# Side-chain replacements in an antibody Fv against AlpA

The target is AlpA, a putative DNA-binding transcriptional regulator from Pseudomonadota. The sequence used here may represent one domain of the protein.

Target sequence: MTLELPGLLEKTAFLREKQLVGDAKKQIAGLLPFSRATLWRRVKNGTFPAPIKLSERTTAWSTAEIRKWIADPTGYRASNIHAYR

The site spans helices and loops, combining nonpolar patches, exposed backbone groups and several arginines. The binder is an antibody Fv, with chains VH and VL.

Starting design: VH: QVQLQQSGPRLVRPSQTLSLTCAISGDSITRSFATHSWIRQSPSRGLEWLGRTLGFYPDYNDYAVSVKSRITVNPDTSRNQFTLQLNSVTPEDTALYYCARFAIVGGGGGDEETAYWGQGTLVTVSS VL: QSALTQPASVSGSPGQSITISCTGTSSDVGFPYVFNWYQQHPDKAPKVLLYEDSQRPSGVSSRFSGSKSGNTASLTISGLQAEDQADYHCSSYGSSPHLVFGGGTKLTVL

Co-folded model of the target and the binder:
Amino acid sequence: MTLELPGLLEKTAFLREKQLVGDAKKQIAGLLPFSRATLWRRVKNGTFPAPIKLSERTTAWSTAEIRKWIADPTGYRASNIHAYR
Amino acid sequence: QVQLQQSGPRLVRPSQTLSLTCAISGDSITRSFATHSWIRQSPSRGLEWLGRTLGFYPDYNDYAVSVKSRITVNPDTSRNQFTLQLNSVTPEDTALYYCARFAIVGGGGGDEETAYWGQGTLVTVSS
Amino acid sequence: QSALTQPASVSGSPGQSITISCTGTSSDVGFPYVFNWYQQHPDKAPKVLLYEDSQRPSGVSSRFSGSKSGNTASLTISGLQAEDQADYHCSSYGSSPHLVFGGGTKLTVL
Repeated sequence: MTLELPGLLEKTAFLREKQLVGDAKKQIAGLLPFSRATLWRRVKNGTFPAPIKLSERTTAWSTAEIRKWIADPTGYRASNIHAYR
Repeated sequence: QVQLQQSGPRLVRPSQTLSLTCAISGDSITRSFATHSWIRQSPSRGLEWLGRTLGFYPDYNDYAVSVKSRITVNPDTSRNQFTLQLNSVTPEDTALYYCARFAIVGGGGGDEETAYWGQGTLVTVSS
Repeated sequence: QSALTQPASVSGSPGQSITISCTGTSSDVGFPYVFNWYQQHPDKAPKVLLYEDSQRPSGVSSRFSGSKSGNTASLTISGLQAEDQADYHCSSYGSSPHLVFGGGTKLTVL
């Protein structure tokens, strides 16, 4: 990845799932240290920010919320747990 | 492999400052998604988290309320280590002190939380 | 300052299954409730057994399993072995400071 996560957070308001966890078939590394399964597990249990729907088919994560997670990755707790299942 | 090696005095007099150092090998203290903490253990209180620093965000430190007025934890990125200073110690500060690194690691089937602990330093506070 | 409550001791025989509980309150343990478990042999530092309630890191035997209901976490050890004799600590994240530990449980294998 040519940009590291902190720099990318400064330049964009939203990130998509494939930017966060990458694409193993295309050998594209994600920005986060965990798999798609771990991403969604952490969203469900509140240890990673929940996404928002920008449209019916578009799910994205606020970089402002990801910035809060980066500041405390093992202690982060989502301020509002949505019913994403 | 990541290893944490502690150093510092084992006997400290009351009212003095307890100073310990934790050196990290095998990875950088500035690695993303890792935090670096001091934890102590005593028979009366068990494991007690004292505070942490982040090498990735060096201005961010956090401390347990019980020691917040007396504690400082600082990274030293040039030496790949972090320190504990606990001021105004009393015999109740006698404990086995550990440094620890809590990290989220990725890759393969290993996208997991892990922890690396120093060997422990038994610090006695007495006259 | 925040407390997680564990039994002080538990015992079992080789081959049995045992369960260690860890309970907090919402004031002691930050919502959402997420627990880690550590094993500590005498004169050794703790090591991670489970994180995120039930996730096992690489190298931890599948004999160790975890579950959670509300603010109570459970560690189950199946097929108990002599080397499982150790102290077991639960931890969670408080609202501030973030990391809190239970008082620990001494497991004796008889």

Residues are numbered sequentially along each chain. All structures here are computed, so every effect on binding is a prediction rather than a measurement. Each mutant is compared with the parent, meaning the best design up to that point.

## VL Q55M

VL Gln55, in CDR-L2, rests against target Arg41. What happens when methionine takes its place?

Predicted affinity increases, and this mutant becomes the parent. Met55 still touches Arg41, and its flexible, nonpolar side chain may suit the arginine's hydrocarbon stem better than an amide does. Elsewhere, VH Arg52 gains a hydrogen bond to the backbone of target Ala71, so the benefit may not be wholly local.

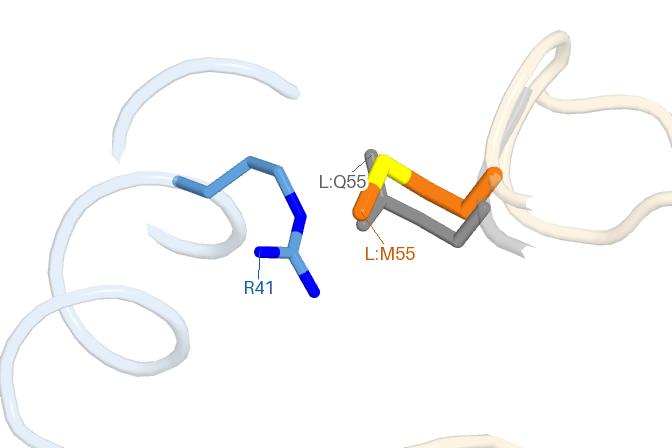
VL Q55M beside target Arg41, with the old side chain in gray, the new one in orange and the target in blue. In every panel, a dashed line is a polar contact in that particular model; the discussion ignores those that don't recur across predictions.

## VH D111Y

VH Asp111, in CDR-H3, lies against target Phe34 and Thr38 and hydrogen bonds to Thr38 and to the side chain and backbone of Ser35. How does tyrosine fare here?

The replacement is predicted to destabilize the complex, so Asp111 stays. Tyr111 still touches Phe34 and Thr38 but trades the old hydrogen bonds for one to target Arg42. VH Phe33 and Tyr57 gain contacts, while VL Met55 loses touch with target Arg41. The ring may be too bulky for the spot that aspartate occupies.

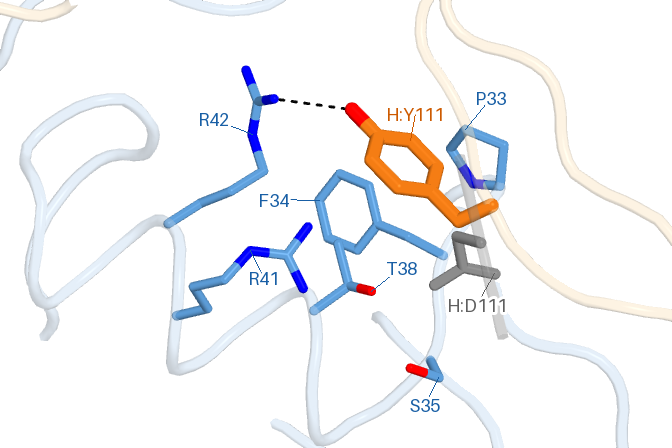
VH D111Y with target Phe34, Ser35, Thr38 and Arg42.

## VH D111N

Asparagine is close to aspartate in size but has no charge. What does it do at VH Asp111, next to target Phe34, Ser35 and Thr38?

Predicted affinity is essentially unchanged, and the parent is retained. Asn111 stays against Phe34 and Thr38 without the aspartate's hydrogen bonds. Among other shifts, the backbone of VH Gly109 now bonds to target Ser35, which may compensate. Compact size appears to matter more here than negative charge.

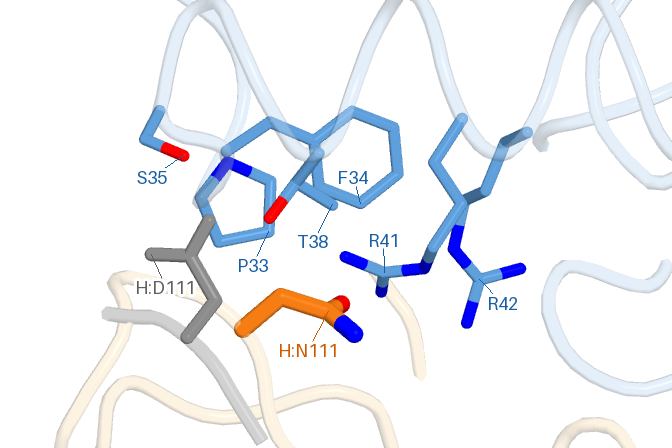
VH D111N with target Phe34, Ser35 and Thr38.

## VH D111F

Phenylalanine offers a ring with no hydroxyl. What follows when it replaces VH Asp111 against target Phe34, Ser35 and Thr38?

Predicted affinity decreases sharply, and the mutant is set aside. Its position on the target cannot be modeled reliably, so there are no new contacts to interpret. Plausibly, phenylalanine brings the bulk of tyrosine without a hydrogen bond to offset it.

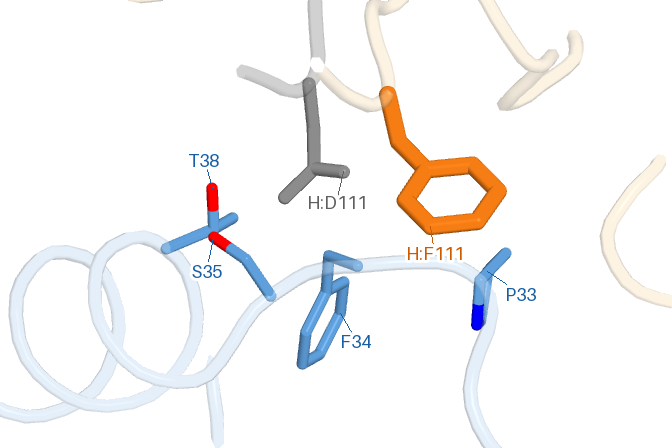
VH D111F with target Pro33, Phe34, Ser35 and Thr38.

## VL V34A

VL Val34, in CDR-L1, nestles against target Thr47 and Arg77. What is the effect of trimming it to alanine?

This change is predicted to destabilize the complex greatly, and valine is kept. No trustworthy bound arrangement emerges. The branched valine probably fills space beside Thr47 and the stem of Arg77 that a lone methyl group cannot reach.

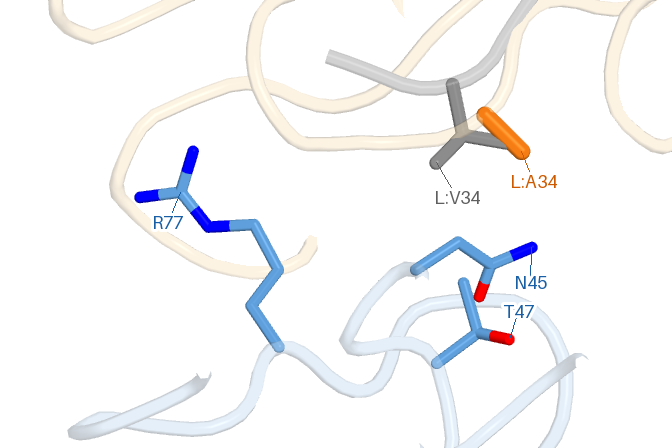
VL V34A with target Asn45, Thr47 and Arg77.

## VH E113R

VH Glu113, in CDR-H3, forms a salt bridge with target Arg42. How does the complex respond to an arginine in its place?

A large decrease in predicted affinity follows, leaving the parent as it is. The mutant's placement is uncertain, but electrostatics offers a likely reason. Reversing the charge removes a partner for Arg42 and brings a positive group toward an already positive helix.

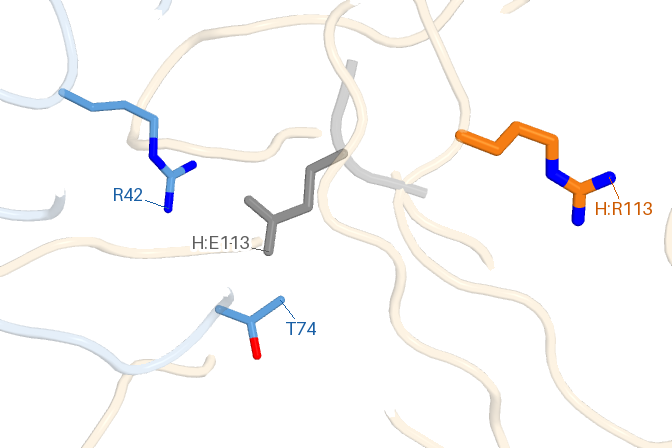
VH E113R, superimposed on the parent's pose, with target Arg42 and Thr74.

## VL P32L

In the parent, VL Pro32 of CDR-L1 touches target Gly46 and Arg77, and its backbone hydrogen bonds to Arg77. What does the larger, more flexible leucine do here?

Leucine is predicted to destabilize the complex severely and is not carried forward. The model settles on no dependable binding mode. Proline restricts the backbone, so replacing it may disturb the shape of a loop that also carries VL Val34.

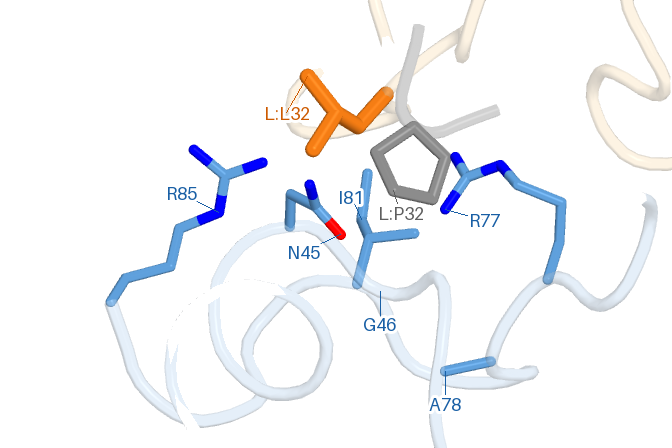
VL P32L with target Gly46, Arg77 and Ile81.

## VL P32N

Asparagine is compact, polar and neutral. How does it compare with VL Pro32 beside target Gly46 and Arg77?

Predicted affinity decreases, so proline remains. Asn32 touches target Ile81 in place of the proline's partners, and VH Arg52 loses its hydrogen bond to the backbone of target Ala71. This too is consistent with a role for proline in shaping the loop.

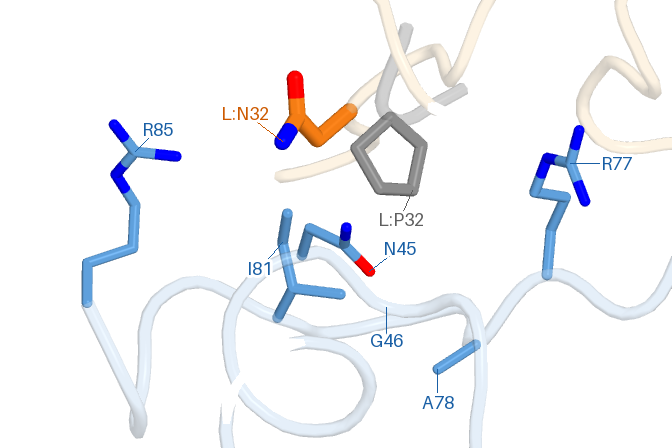
VL P32N with target Gly46, Arg77 and Ile81.

## VL P32E

Glutamate would put a negative charge where VL Pro32 meets target Gly46 and Arg77. Which way does predicted affinity move?

Predicted affinity decreases steeply, and the parent stands. The complex is too uncertain to show whether glutamate reaches the arginine. Nonpolar, neutral polar and acidic replacements all fall short, which suggests that proline's geometry is what counts.

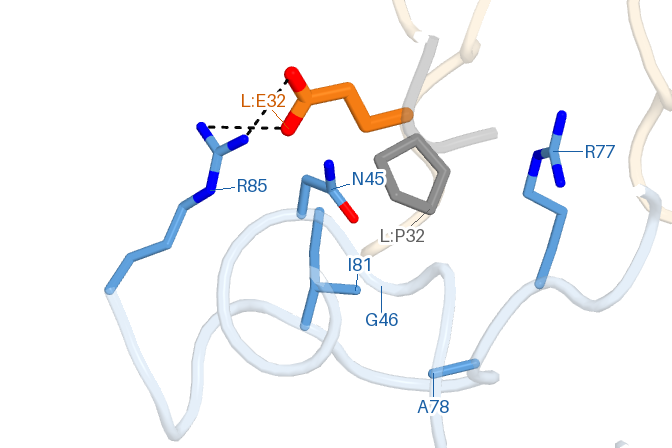
VL P32E with target Gly46, Arg77, Ile81 and Arg85.

## VL V34E

VL Val34 also borders target Arg77, along with Thr47. What comes of placing glutamate at this position?

The mutant shows a large decrease in predicted affinity and is dropped. It yields no reliable contacts. Burying a carboxylate may cost more than a nearby arginine can repay. Taken with the alanine result, this suggests that the position needs both volume and nonpolar character.

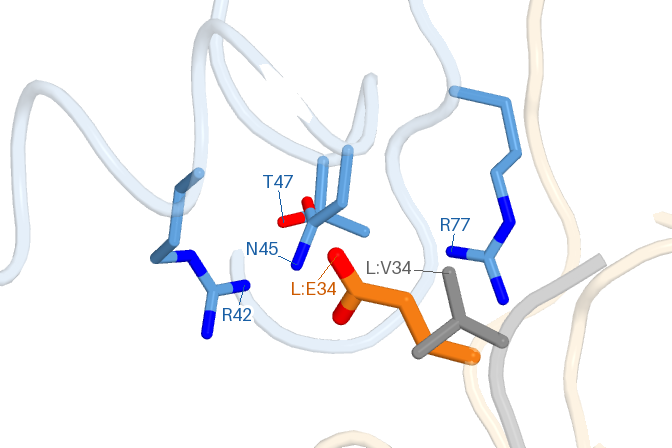
VL V34E, overlaid on the parent's pose, with target Arg42, Asn45, Thr47 and Arg77.

## VH E113H

Histidine is polar and mostly uncharged at neutral pH. What if it replaces VH Glu113, the salt-bridge partner of target Arg42?

The replacement is predicted to destabilize the complex, though less than arginine, and Glu113 is retained. Again the bound structure is unresolved. The order of the two outcomes fits a charge effect, in which removing the negative charge is costly and reversing it is costlier.

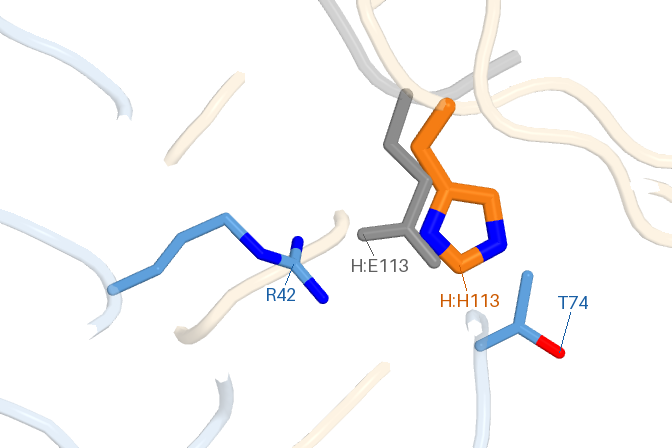
VH E113H with target Arg42 and Thr74.

## VH L54S

VH Leu54, in CDR-H2, leans on target Ala71. What happens with a small, polar serine there?

Serine is predicted to stabilize the complex, and it joins VL Met55 in the new parent. Ser54 keeps the contact with Ala71 and adds a hydrogen bond to its backbone, which a leucine side chain cannot make.

The surrounding interface also shifts. VH Tyr57 gains contact with target Ala71, VH Phe102 reaches target Thr74, and VH Phe33 exchanges target Pro73 for Ile70. The new bond and a closer fit may both contribute. VL Pro32 loses its contact with target Gly46 and its bond to Arg77, so those interactions seem unlikely to explain the preference for proline.

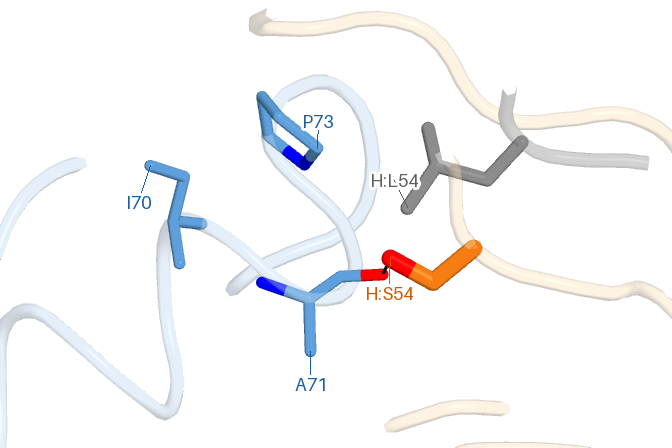
VH L54S with target Ile70, Ala71 and Pro73.

## VH D111F alongside VH L54S

In this parent, VH Asp111 touches target Phe34 and Thr38 and hydrogen bonds only to Thr38. How does phenylalanine behave in this setting?

Predicted affinity decreases, and aspartate stays. The penalty is smaller than before, and the complex can now be modeled: Phe111 lies against target Phe34, Thr38 and Arg42. The hydrogen bond is gone, but asparagine loses it too at no clear cost, so the large nonpolar ring is the likelier problem.

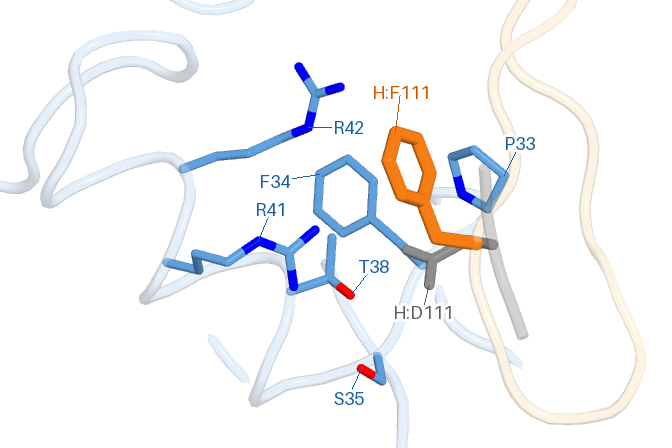
VH D111F with target Phe34, Thr38, Arg41 and Arg42.

## VH I104Y

VH Ile104, in CDR-H3, sits against target Pro33 and Pro73. What does the longer reach of tyrosine bring?

Tyrosine is predicted to destabilize the complex, so Ile104 is kept. Tyr104 touches both prolines as well as target Arg42, Trp69 and Thr74, and it hydrogen bonds to Arg42 and the backbone of Pro73. These added contacts do not explain the result. Crowding or the cost of burying a hydroxyl might outweigh them.

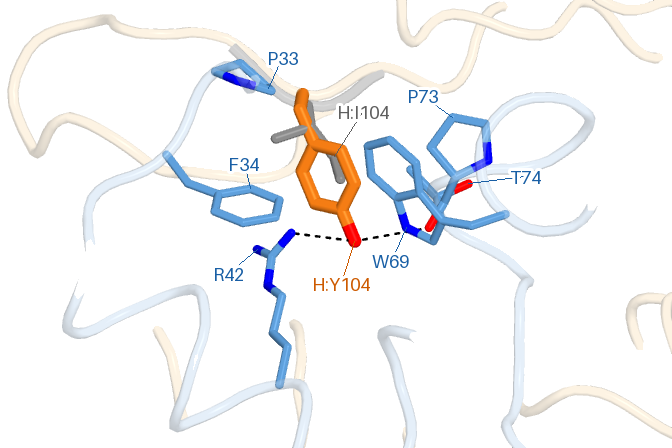
VH I104Y with target Pro33, Arg42, Trp69, Pro73 and Thr74.

## VL P97S

VL Pro97, in CDR-L3, only grazes target Asp72. What is the result of changing it to serine?

Predicted affinity increases, and the replacement is carried forward. Ser97 hydrogen bonds to the backbone of target Gly75, while VH Phe56 gains a contact with target Leu9. The benefit probably comes from turning a marginal contact into a defined polar one, perhaps helped by a freer loop.

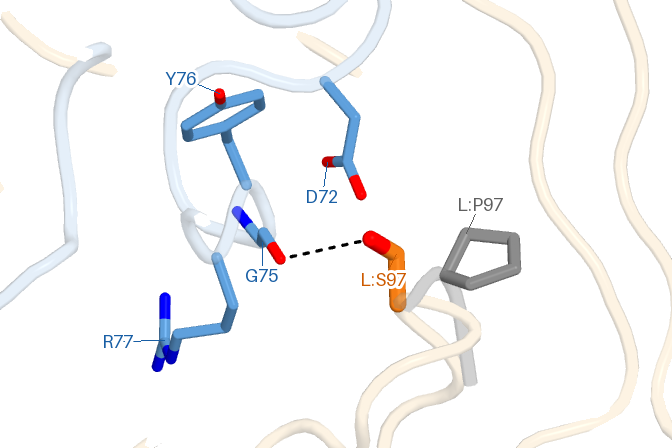
VL P97S with target Asp72, Gly75, Tyr76 and Arg77.

## VL Q55M, VH L54S and VL P97S together

The best design overall carries these three replacements. Its predicted affinity increases greatly over that of the starting design, and its interface is modeled with moderate confidence.

Final design: VH: QVQLQQSGPRLVRPSQTLSLTCAISGDSITRSFATHSWIRQSPSRGLEWLGRTSGFYPDYNDYAVSVKSRITVNPDTSRNQFTLQLNSVTPEDTALYYCARFAIVGGGGGDEETAYWGQGTLVTVSS VL: QSALTQPASVSGSPGQSITISCTGTSSDVGFPYVFNWYQQHPDKAPKVLLYEDSMRPSGVSSRFSGSKSGNTASLTISGLQAEDQADYHCSSYGSSSHLVFGGGTKLTVL

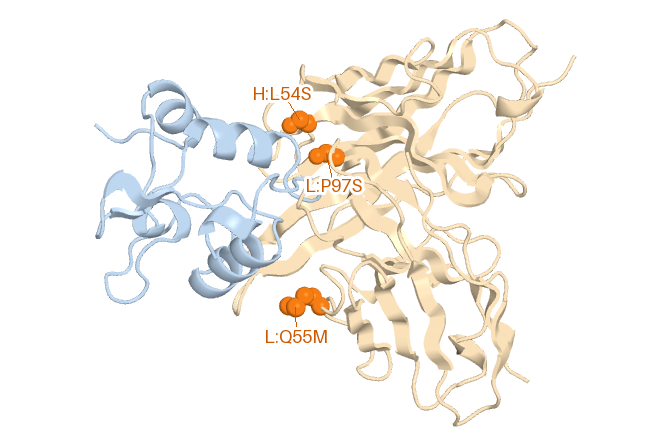
The whole final complex, with AlpA in pale blue, the Fv in pale orange and the side chains of VH Ser54, VL Met55 and VL Ser97 as orange spheres.

## What AlpA wants from a binder

The predictions favor charge pairing at the target's basic helix. VH Glu113 pairs with target Arg42, and VL Glu52 with Arg41 and Arg42. Elsewhere, VH Arg52 pairs with target Asp72. Aromatic residues supply much of the remaining surface: VH Phe33, Phe56 and Tyr57 gather around target Ile70, and VL Tyr93 covers target Thr74, Gly75 and Arg77. Of these binder positions only Glu113 is varied, so the roles of the others rest on modeled contacts alone.

Nonpolar side chains of moderate size are favored at VL Val34, against target Thr47 and Arg77, at VH Ile104, against target Pro33 and Pro73, and at VL Met55, beside target Arg41. Small polar side chains suit the target's exposed backbone, with VH Ser54 bonding to Ala71 and VL Ser97 to Gly75. VH position 111 does best with a compact aspartate or asparagine, and VL position 32 with proline.

The predictions argue against aromatic rings at VH 111, tyrosine at VH 104, loss of the negative charge at VH 113, a smaller or acidic residue at VL 34, and replacement of VL Pro32. They favor side chains that match the local space and polarity, even over larger ones that touch more of the target.